Client: The site I'm asking about sets charge beside grease: acidic side chains on a helix, leucines tucked among them, and a nearby loop carrying a proline, a phenylalanine and an aspartate. A binder has to answer the acids without giving up the oily contact. The target is a response regulator of a two-component system, from Vulgatibacter, possibly one domain of it.
Target sequence: MHRHRVLLLEDEPELAELLIELLADLSYEVERAATMSEALSSLSKSTPCAIVADLTLPDVARADVVTRLRTRSKGASIVLMSAISSQDLEALGKREGVDGVIAKPFDLEHFERSIVLACRHEAREEAESEAEQQNV
The starting binder is a nanobody, which meets the target through its three variable loops, CDR1 to CDR3.
Starting binder: EVQLVESGGGLVQPGGSLRLSCVGSGRTDSIVIMGWYRQAPGQEPEFLARITRRGRINYADSVKGRFTISRDLAKSTVYLQMDYLKPEDTAVYYCNALLSTYLTRAWGQGTQVTVSS

Co-folded model of the target and the binder:
């Protein structure tokens, strides 16, 4: 199975380490960014299948997180994490057009499903592009 | 619920070895990571080693090369082989499980390890 890359944008180190281990156990390659600046630097170098981003970051206003990521995401899926209410987070996710939201605290199954769906969306787009190139 | 029971602690001379066991019971299908921590009196708990449900292993630098974590999935059991023990390894050793439900943790009651002449 081809390993997909996830960019994890989380500034709290204990949660970040835990999420890296959980994603690695699902066979993802994970790059961690603790700040928006680090995330944008990573995105300049390569495109992950998904960006998993906390809304609380030291160098960006919560309202600007998605806009800033999209300056360099190049179509990577975006999944937001936040401790704001589930209703507010879902509304924000719909308004910003992201590929998933994860309200804290969360079940592992919800987290895993969200990432699988985000990266499956990316893989589906790649397969559709390849099919369009192959005319039978 | 998950219950964890540690065993295998005791008194050992410097340079000796011990093998700790941790048996899980209850809803063991909810366990996603099992690991070992230790706590000496007056100190914060120290992470030692963990193993994920898919077998990925991590060690703290302080024990890398001396301690080995392993498991028996059929018995819901994790082990900590401790070699070349030193007096500073004296502590209560705890088994820990990370659970899928809200990523909460279950802890065992602990087993004492004493490294002394």
């Amino acid at each position: 199975m081809h390993r997909h890359r996830v960019l994890l944008l989380e500034d709290e180190p204990e949660l970040a380490e835990l999420l890296i281990e959980l994603l690695a156990d699902l066979s993802y390659e994970v790059e961690r960014a603790a700040t928006m600046s680090e995330a944008l630097s990573s995105l300049s170098k390569s495109t992950p299948c998904a960006i998993v981003a906390d809304l609380t970051l030291p160098d960006v206003a919560r309202a600007d997180v998605v806009t800033r990521l999209r300056t360099r995401s190049k179509g990577a899926s975006i999944v937001l994490m936040s401790a704001i209410s589930s209703q507010d987070l879902e509304a924000l996710g719909k308004r910003e057009g992201v590929d998933g939201v994860i309200a804290k605290p969360f079940d592992l199954e919800h987290f895993e499903r969200s990432i699988v769906l985000a990266c499956r969306h990316e893989a589906r787009e790649e397969a559709e592009s390849e099919a369009e190139q192959q005319n039978v | 619920e998950v219950q964890l029971v540690e065993s295998g602690g005791g008194l050992v001379q410097p340079g000796g070895s011990l093998r700790l066991s941790c048996v899980g019971s209850g809803r063991t299908d909810s366990i996603v990571i099992m690991g070992w921590y230790r706590q000496a009196p007056g100190q914060e708990p120290e992470f030692l080693a963990r193993i994920t449900r898919r077998g990925r292993i991590n060690y703290a630098d302080s024990v890398k090369g001396r301690f080995t974590i392993s498991r028996d999935l059929a018995k819901s059991t994790v082990y900590l082989q401790m070699d070349y023990l030193k007096p500073e390894d004296t502590a209560v050793y705890y088994c820990n499980a990370l659970l899928s439900t809200y990523l909460t943790r279950a802890w065992g009651q602990g087993t004492q390890v004493t490294v002394s002449s």

Consultant: Number both chains sequentially as shown; these are not standard antibody numbers. Nothing here is measured: the structures are computed, and every effect I report rests on how a structure prediction model scores the interface. The starting binder is the first reference.

Client: Start in CDR2. Is the mutant with the swap Arg54 to Pro predicted to retain, exceed or fall short of the reference's binding?

Consultant: It falls short, by prediction, so the reference stays. Arg54 lies against the target's Asp25 and hydrogen-bonds with it through both its side chain and its own backbone. With Pro54 the model settles on no reliable placement, so no new contacts can be read. Proline probably suits this spot badly because it restricts a backbone that takes part in the binding.

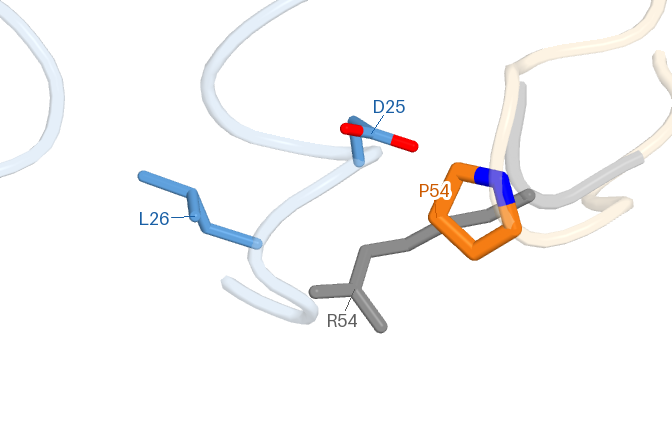
Arg54 to Pro near the target's Asp25 and Leu26, with the old side chain gray, the new one orange and the target's residues blue. In every panel, a dashed line is a polar contact in that particular model; a bond that most other predictions lack is treated as absent in the text.

Client: Two residues along CDR2, take Arg56 to Leu. Does this mutant bind less well than the reference in the predictions?

Consultant: Yes, less well, and it is not carried forward. Arg56 rests on the target's Ala24, close to Asp25. The pose of the Leu56 mutant is uncertain. A likely reason is that leucine brings neither charge nor polarity to a spot beside an acid.

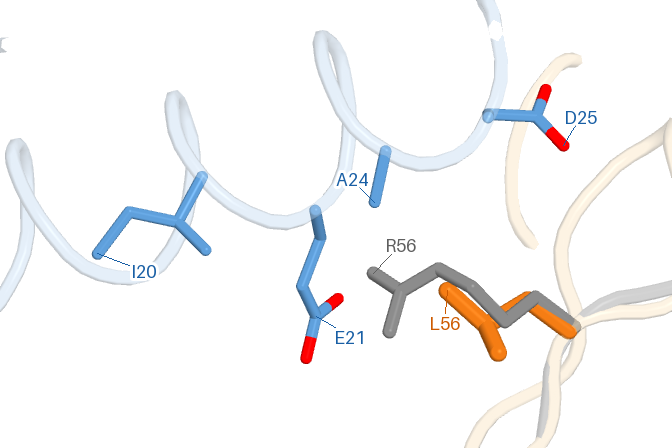
Arg56 to Leu, the mutant laid onto the earlier design's pose, with the target's Ile20, Glu21, Ala24 and Asp25.

Client: Now a double mutant in CDR3: Leu98 to Phe with Leu103 to Gly. Do the two swaps together improve, impair or maintain predicted binding?

Consultant: They likely maintain it, and the reference stays. Phe98 still touches the target's Leu18, as Leu98 does. Gly103 loses Leu103's contacts with Leu18, Leu22, Phe106 and Leu108. Elsewhere, the binder's Ser100 and Tyr102 lose hydrogen bonds to Leu108 and Asp107, while Val32, Ile33 and Arg53 gain contacts with Leu22, Glu21 and Leu108. Gains may offset losses, but the pair can't show what either swap does alone.

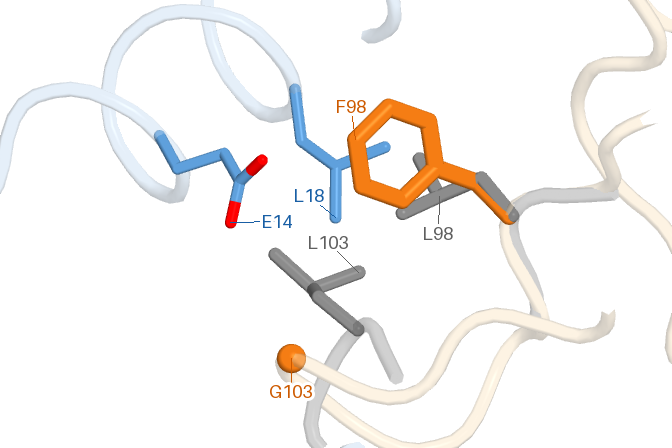
Leu98 to Phe and Leu103 to Gly, the old binder laid onto the new pose, with the target's Glu14 and Leu18.

Client: Another pair: Arg54 to Glu in CDR2 and Leu103 to Val in CDR3. Does this mutant retain, exceed or fall short of the reference's predicted binding?

Consultant: It falls short, and the reference is unchanged. Arg54 brings its Asp25 contacts and Leu103 its greasy ones, but neither replacement has a dependable modelled position. Glu54 would put a negative charge near the acidic Asp25, a plausible cause, yet this mutant alone can't divide the blame.

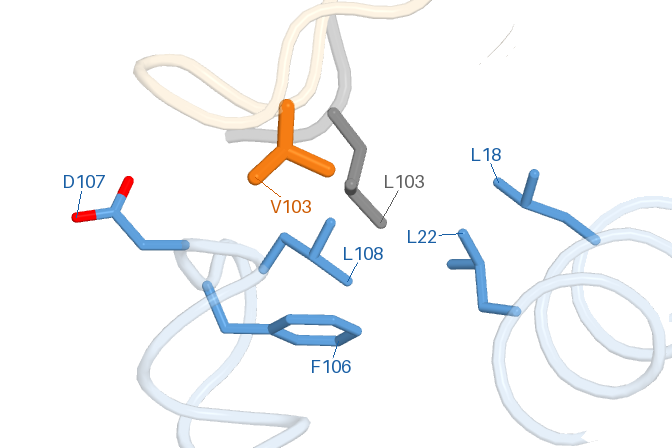
Leu103 to Val, the mutant laid onto the earlier design's pose, with the target's Leu18, Leu22, Phe106, Asp107 and Leu108.

Client: Towards the end of CDR2, Asn58 to Lys. Is this mutant predicted to bind less well than the reference?

Consultant: No, it is predicted to bind better, and it becomes the new reference. Asn58 only grazes the target's Glu21. Lys58 forms a salt bridge with Glu17, so the gain probably comes from placing a positive charge among acids.

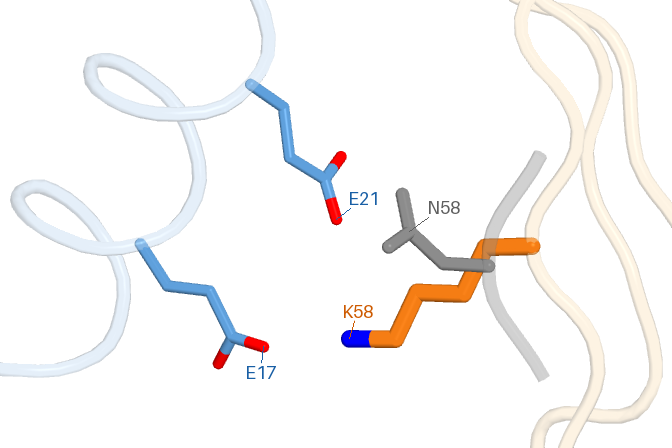
Asn58 to Lys beside the target's Glu17 and Glu21.

Client: With Lys58 in place, go to CDR3 and swap Ser100 to Ala. Improved, impaired or maintained?

Consultant: Likely impaired, so Ser100 stays. The direct contacts don't explain it: Ala100 keeps both the backbone hydrogen bond with the target's Leu108 and the packing against it. The one listed loss is elsewhere, where the binder's Arg56 no longer packs against Asp25.

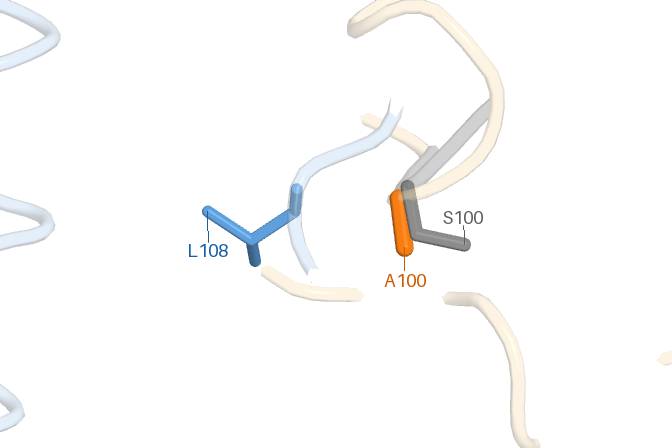
Ser100 to Ala at the target's Leu108.

Client: Tyr102 to Phe, also in CDR3, removes just a hydroxyl. Does the mutant retain, exceed or fall short of the reference's predicted binding?

Consultant: It retains it, which is not enough to replace the reference. Tyr102 sits on the target's Pro105, Phe106 and Asp107, and its backbone hydrogen-bonds to Asp107. Phe102 keeps all of that and adds a backbone hydrogen bond with Phe106. The aromatic ring seems to matter more than the hydroxyl.

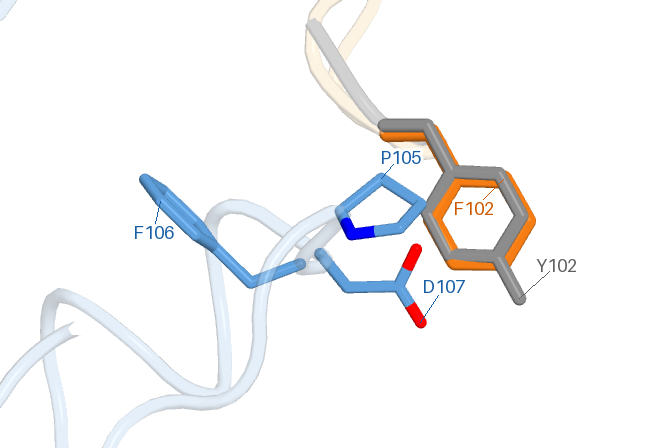
Tyr102 to Phe over the target's Pro105, Phe106 and Asp107.

Client: At the start of CDR2, Arg50 to Val. Is this mutant predicted to bind less well?

Consultant: Yes, far less well, and the reference keeps Arg50. That arginine packs on the target's Glu21 and forms a salt bridge with it. Valine can't carry the charge, which probably accounts for much of the loss, and the model finds no trustworthy pose for it.

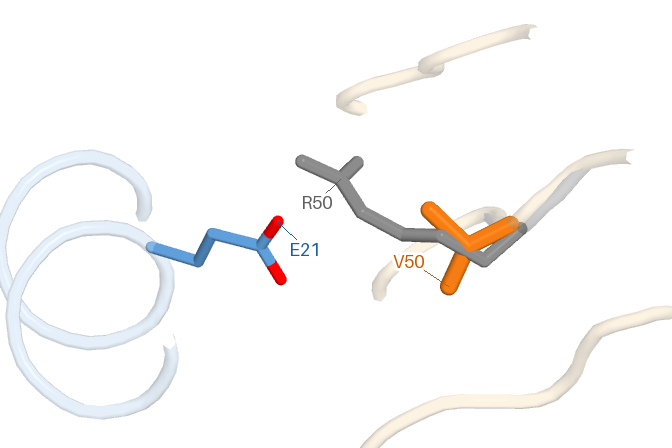
Arg50 to Val, the mutant laid onto the earlier design's pose, with the target's Glu21.

Client: Arg54 to Glu again, this time as the only swap. What is the likely effect on binding?

Consultant: It likely impairs it, and Arg54 remains. In this reference Arg54 packs on Asp25 and its side chain hydrogen-bonds to that residue's backbone; Glu54 has no clear modelled position. So this swap is unfavorable by itself, in keeping with an acid placed near an acid. What Leu103 to Val contributes to the earlier pair is still unknown.

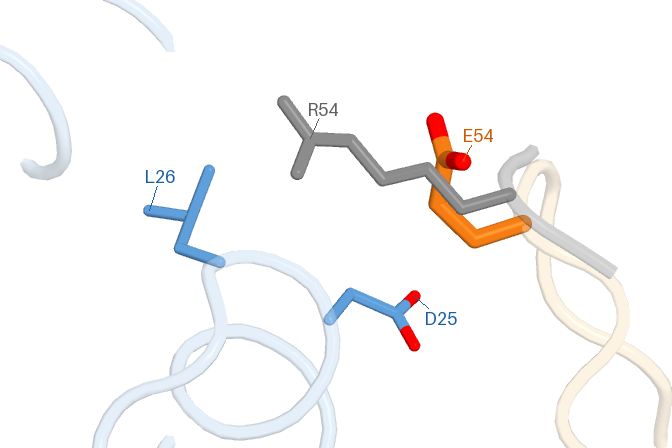
Arg54 to Glu near the target's Asp25 and Leu26.

Client: Same position, but Arg54 to Gly, which leaves no side chain at all. Does it retain, exceed or fall short of the reference's predicted binding?

Consultant: It exceeds it, and Gly54 enters the reference. The side chain's contacts with Asp25 go, but the backbone of Gly54 hydrogen-bonds to Asp25. The binder's Val32 and Ile33, in CDR1, gain contact with Leu22, while Leu103 loses its own. Perhaps a small, uncharged residue lets the backbone do the work here, without proline's stiffness or glutamate's charge.

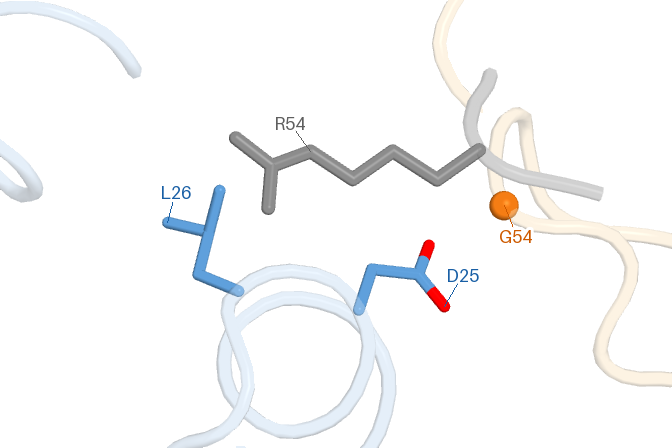
Arg54 to Gly near the target's Asp25 and Leu26.

Client: Back to CDR3 with Tyr102 to Thr. Does this mutant bind less well in the predictions?

Consultant: Yes, far less well, and Tyr102 stays. In the reference, Tyr102 covers Pro105, Phe106 and Asp107 and makes backbone hydrogen bonds with the last two. Thr102 leaves the pose unresolved. Phenylalanine is tolerated here and threonine is not, which points to the missing ring.

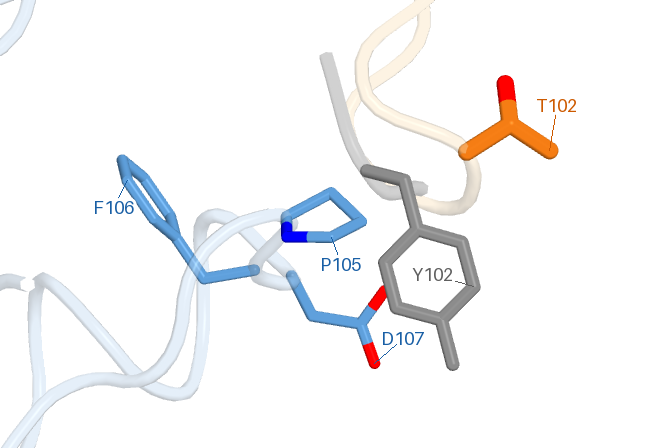
Tyr102 to Thr, the mutant laid onto the earlier design's pose, with the target's Pro105, Phe106 and Asp107.

Client: Leu98 to Val, a trim of one greasy side chain in CDR3. Improved, impaired or maintained?

Consultant: Likely improved, and Val98 joins the reference. The contacts don't explain why: Leu98 packs on the target's Leu18, whereas Val98 hardly meets it.

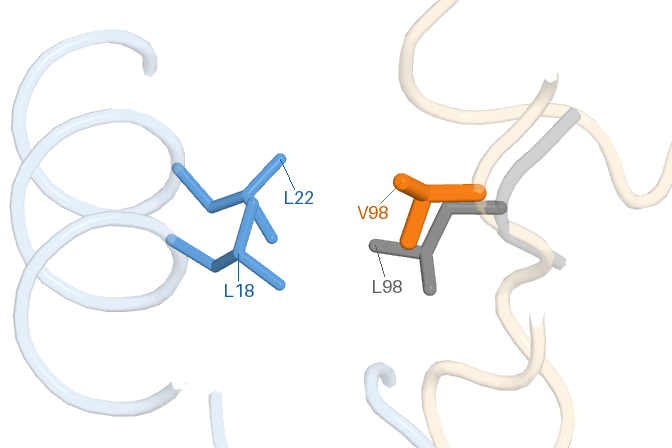
Leu98 to Val near the target's Leu18 and Leu22.

Client: Further along CDR3, Arg105 to His. Does the mutant retain, exceed or fall short of the reference's predicted binding?

Consultant: It retains it, so the reference does not change. Arg105 forms a salt bridge with the target's Glu14, and His105 makes no lasting contact. That salt bridge apparently adds little to the predicted binding.

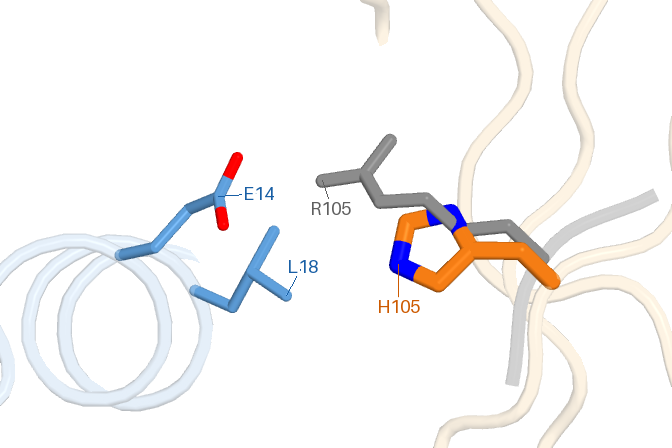
Arg105 to His near the target's Glu14 and Leu18.

Client: Pair that same swap, Arg105 to His, with Arg56 to Asn in CDR2. Is this mutant predicted to bind less well than the reference?

Consultant: No, it is predicted to bind better, and both swaps are carried forward. Arg56 touches Ala24 and forms a salt bridge with Asp25; Asn56 instead hydrogen-bonds to Asp25. His105 again lacks a steady contact, and the binder's Thr52 now packs on Glu21. Since His105 alone changes little, Asn56 is the likelier source of the gain, though it isn't tested alone. It is at least polar, unlike leucine.

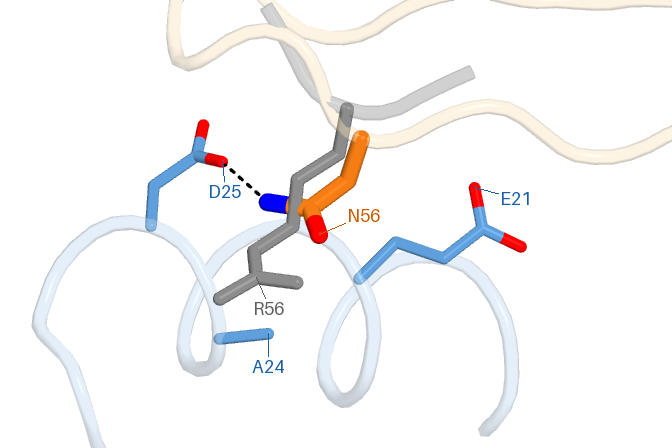
Arg56 to Asn near the target's Glu21, Ala24 and Asp25.

Client: And Lys58 to Glu, reversing the charge at that position?

Consultant: It likely impairs binding, and by a wide margin, so Lys58 stays. Lys58 holds a salt bridge with Glu17 and packs on Glu21. Glu58 still packs on Glu21, but now as one negative charge against another, and that repulsion is the probable cause.

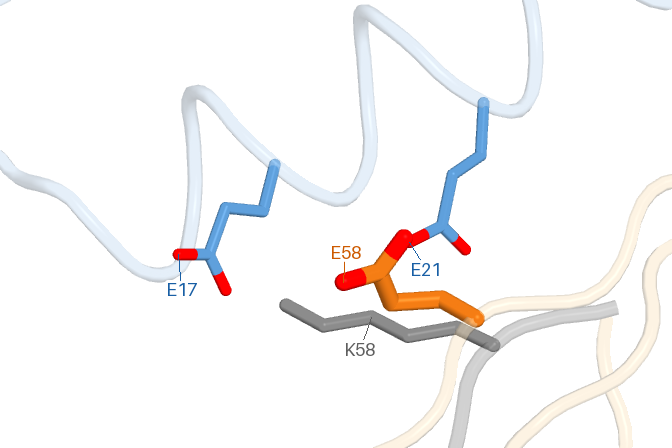
Lys58 to Glu beside the target's Glu17 and Glu21.

Client: Which design stands as the overall best?

Consultant: The reference with Gly54, Asn56, Lys58, Val98 and His105. It is predicted to bind far better than the starting binder, with a confidently modelled interface.
Final binder: EVQLVESGGGLVQPGGSLRLSCVGSGRTDSIVIMGWYRQAPGQEPEFLARITRGGNIKYADSVKGRFTISRDLAKSTVYLQMDYLKPEDTAVYYCNAVLSTYLTHAWGQGTQVTVSS

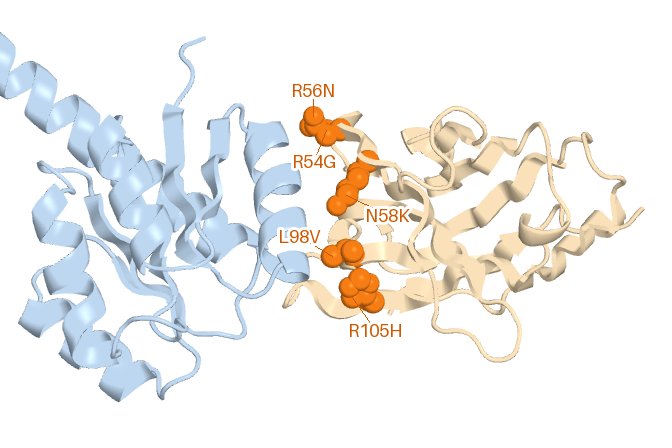
The whole final complex, target pale blue and binder pale orange, with the side chains that differ from the start as orange spheres.

Client: So what does this target want from a binder?

Consultant: The predictions favor positive charge facing the acidic helix: Arg50 reaching Glu17 and Glu21, and Lys58 reaching Glu17. Avoid an uncharged valine at 50 or an acid at 58. Near Asp25, they favor a small, flexible glycine at 54, not proline or glutamate, and a polar residue at 56, not leucine; the case for asparagine there rests on a paired swap.

In CDR3, keep an aromatic at 102 for Pro105 and Phe106: tyrosine and phenylalanine score alike, and threonine does badly. Keep Ser100 too, though the contacts don't show why alanine is worse. Valine is favored at 98, also without a clear reason. Position 105 needs no arginine. Leu103 packs on Phe106 and Leu108, but it is only ever changed alongside another residue, so its importance stays open. Val32 and Ile33 add greasy contact with Leu22 and are never varied.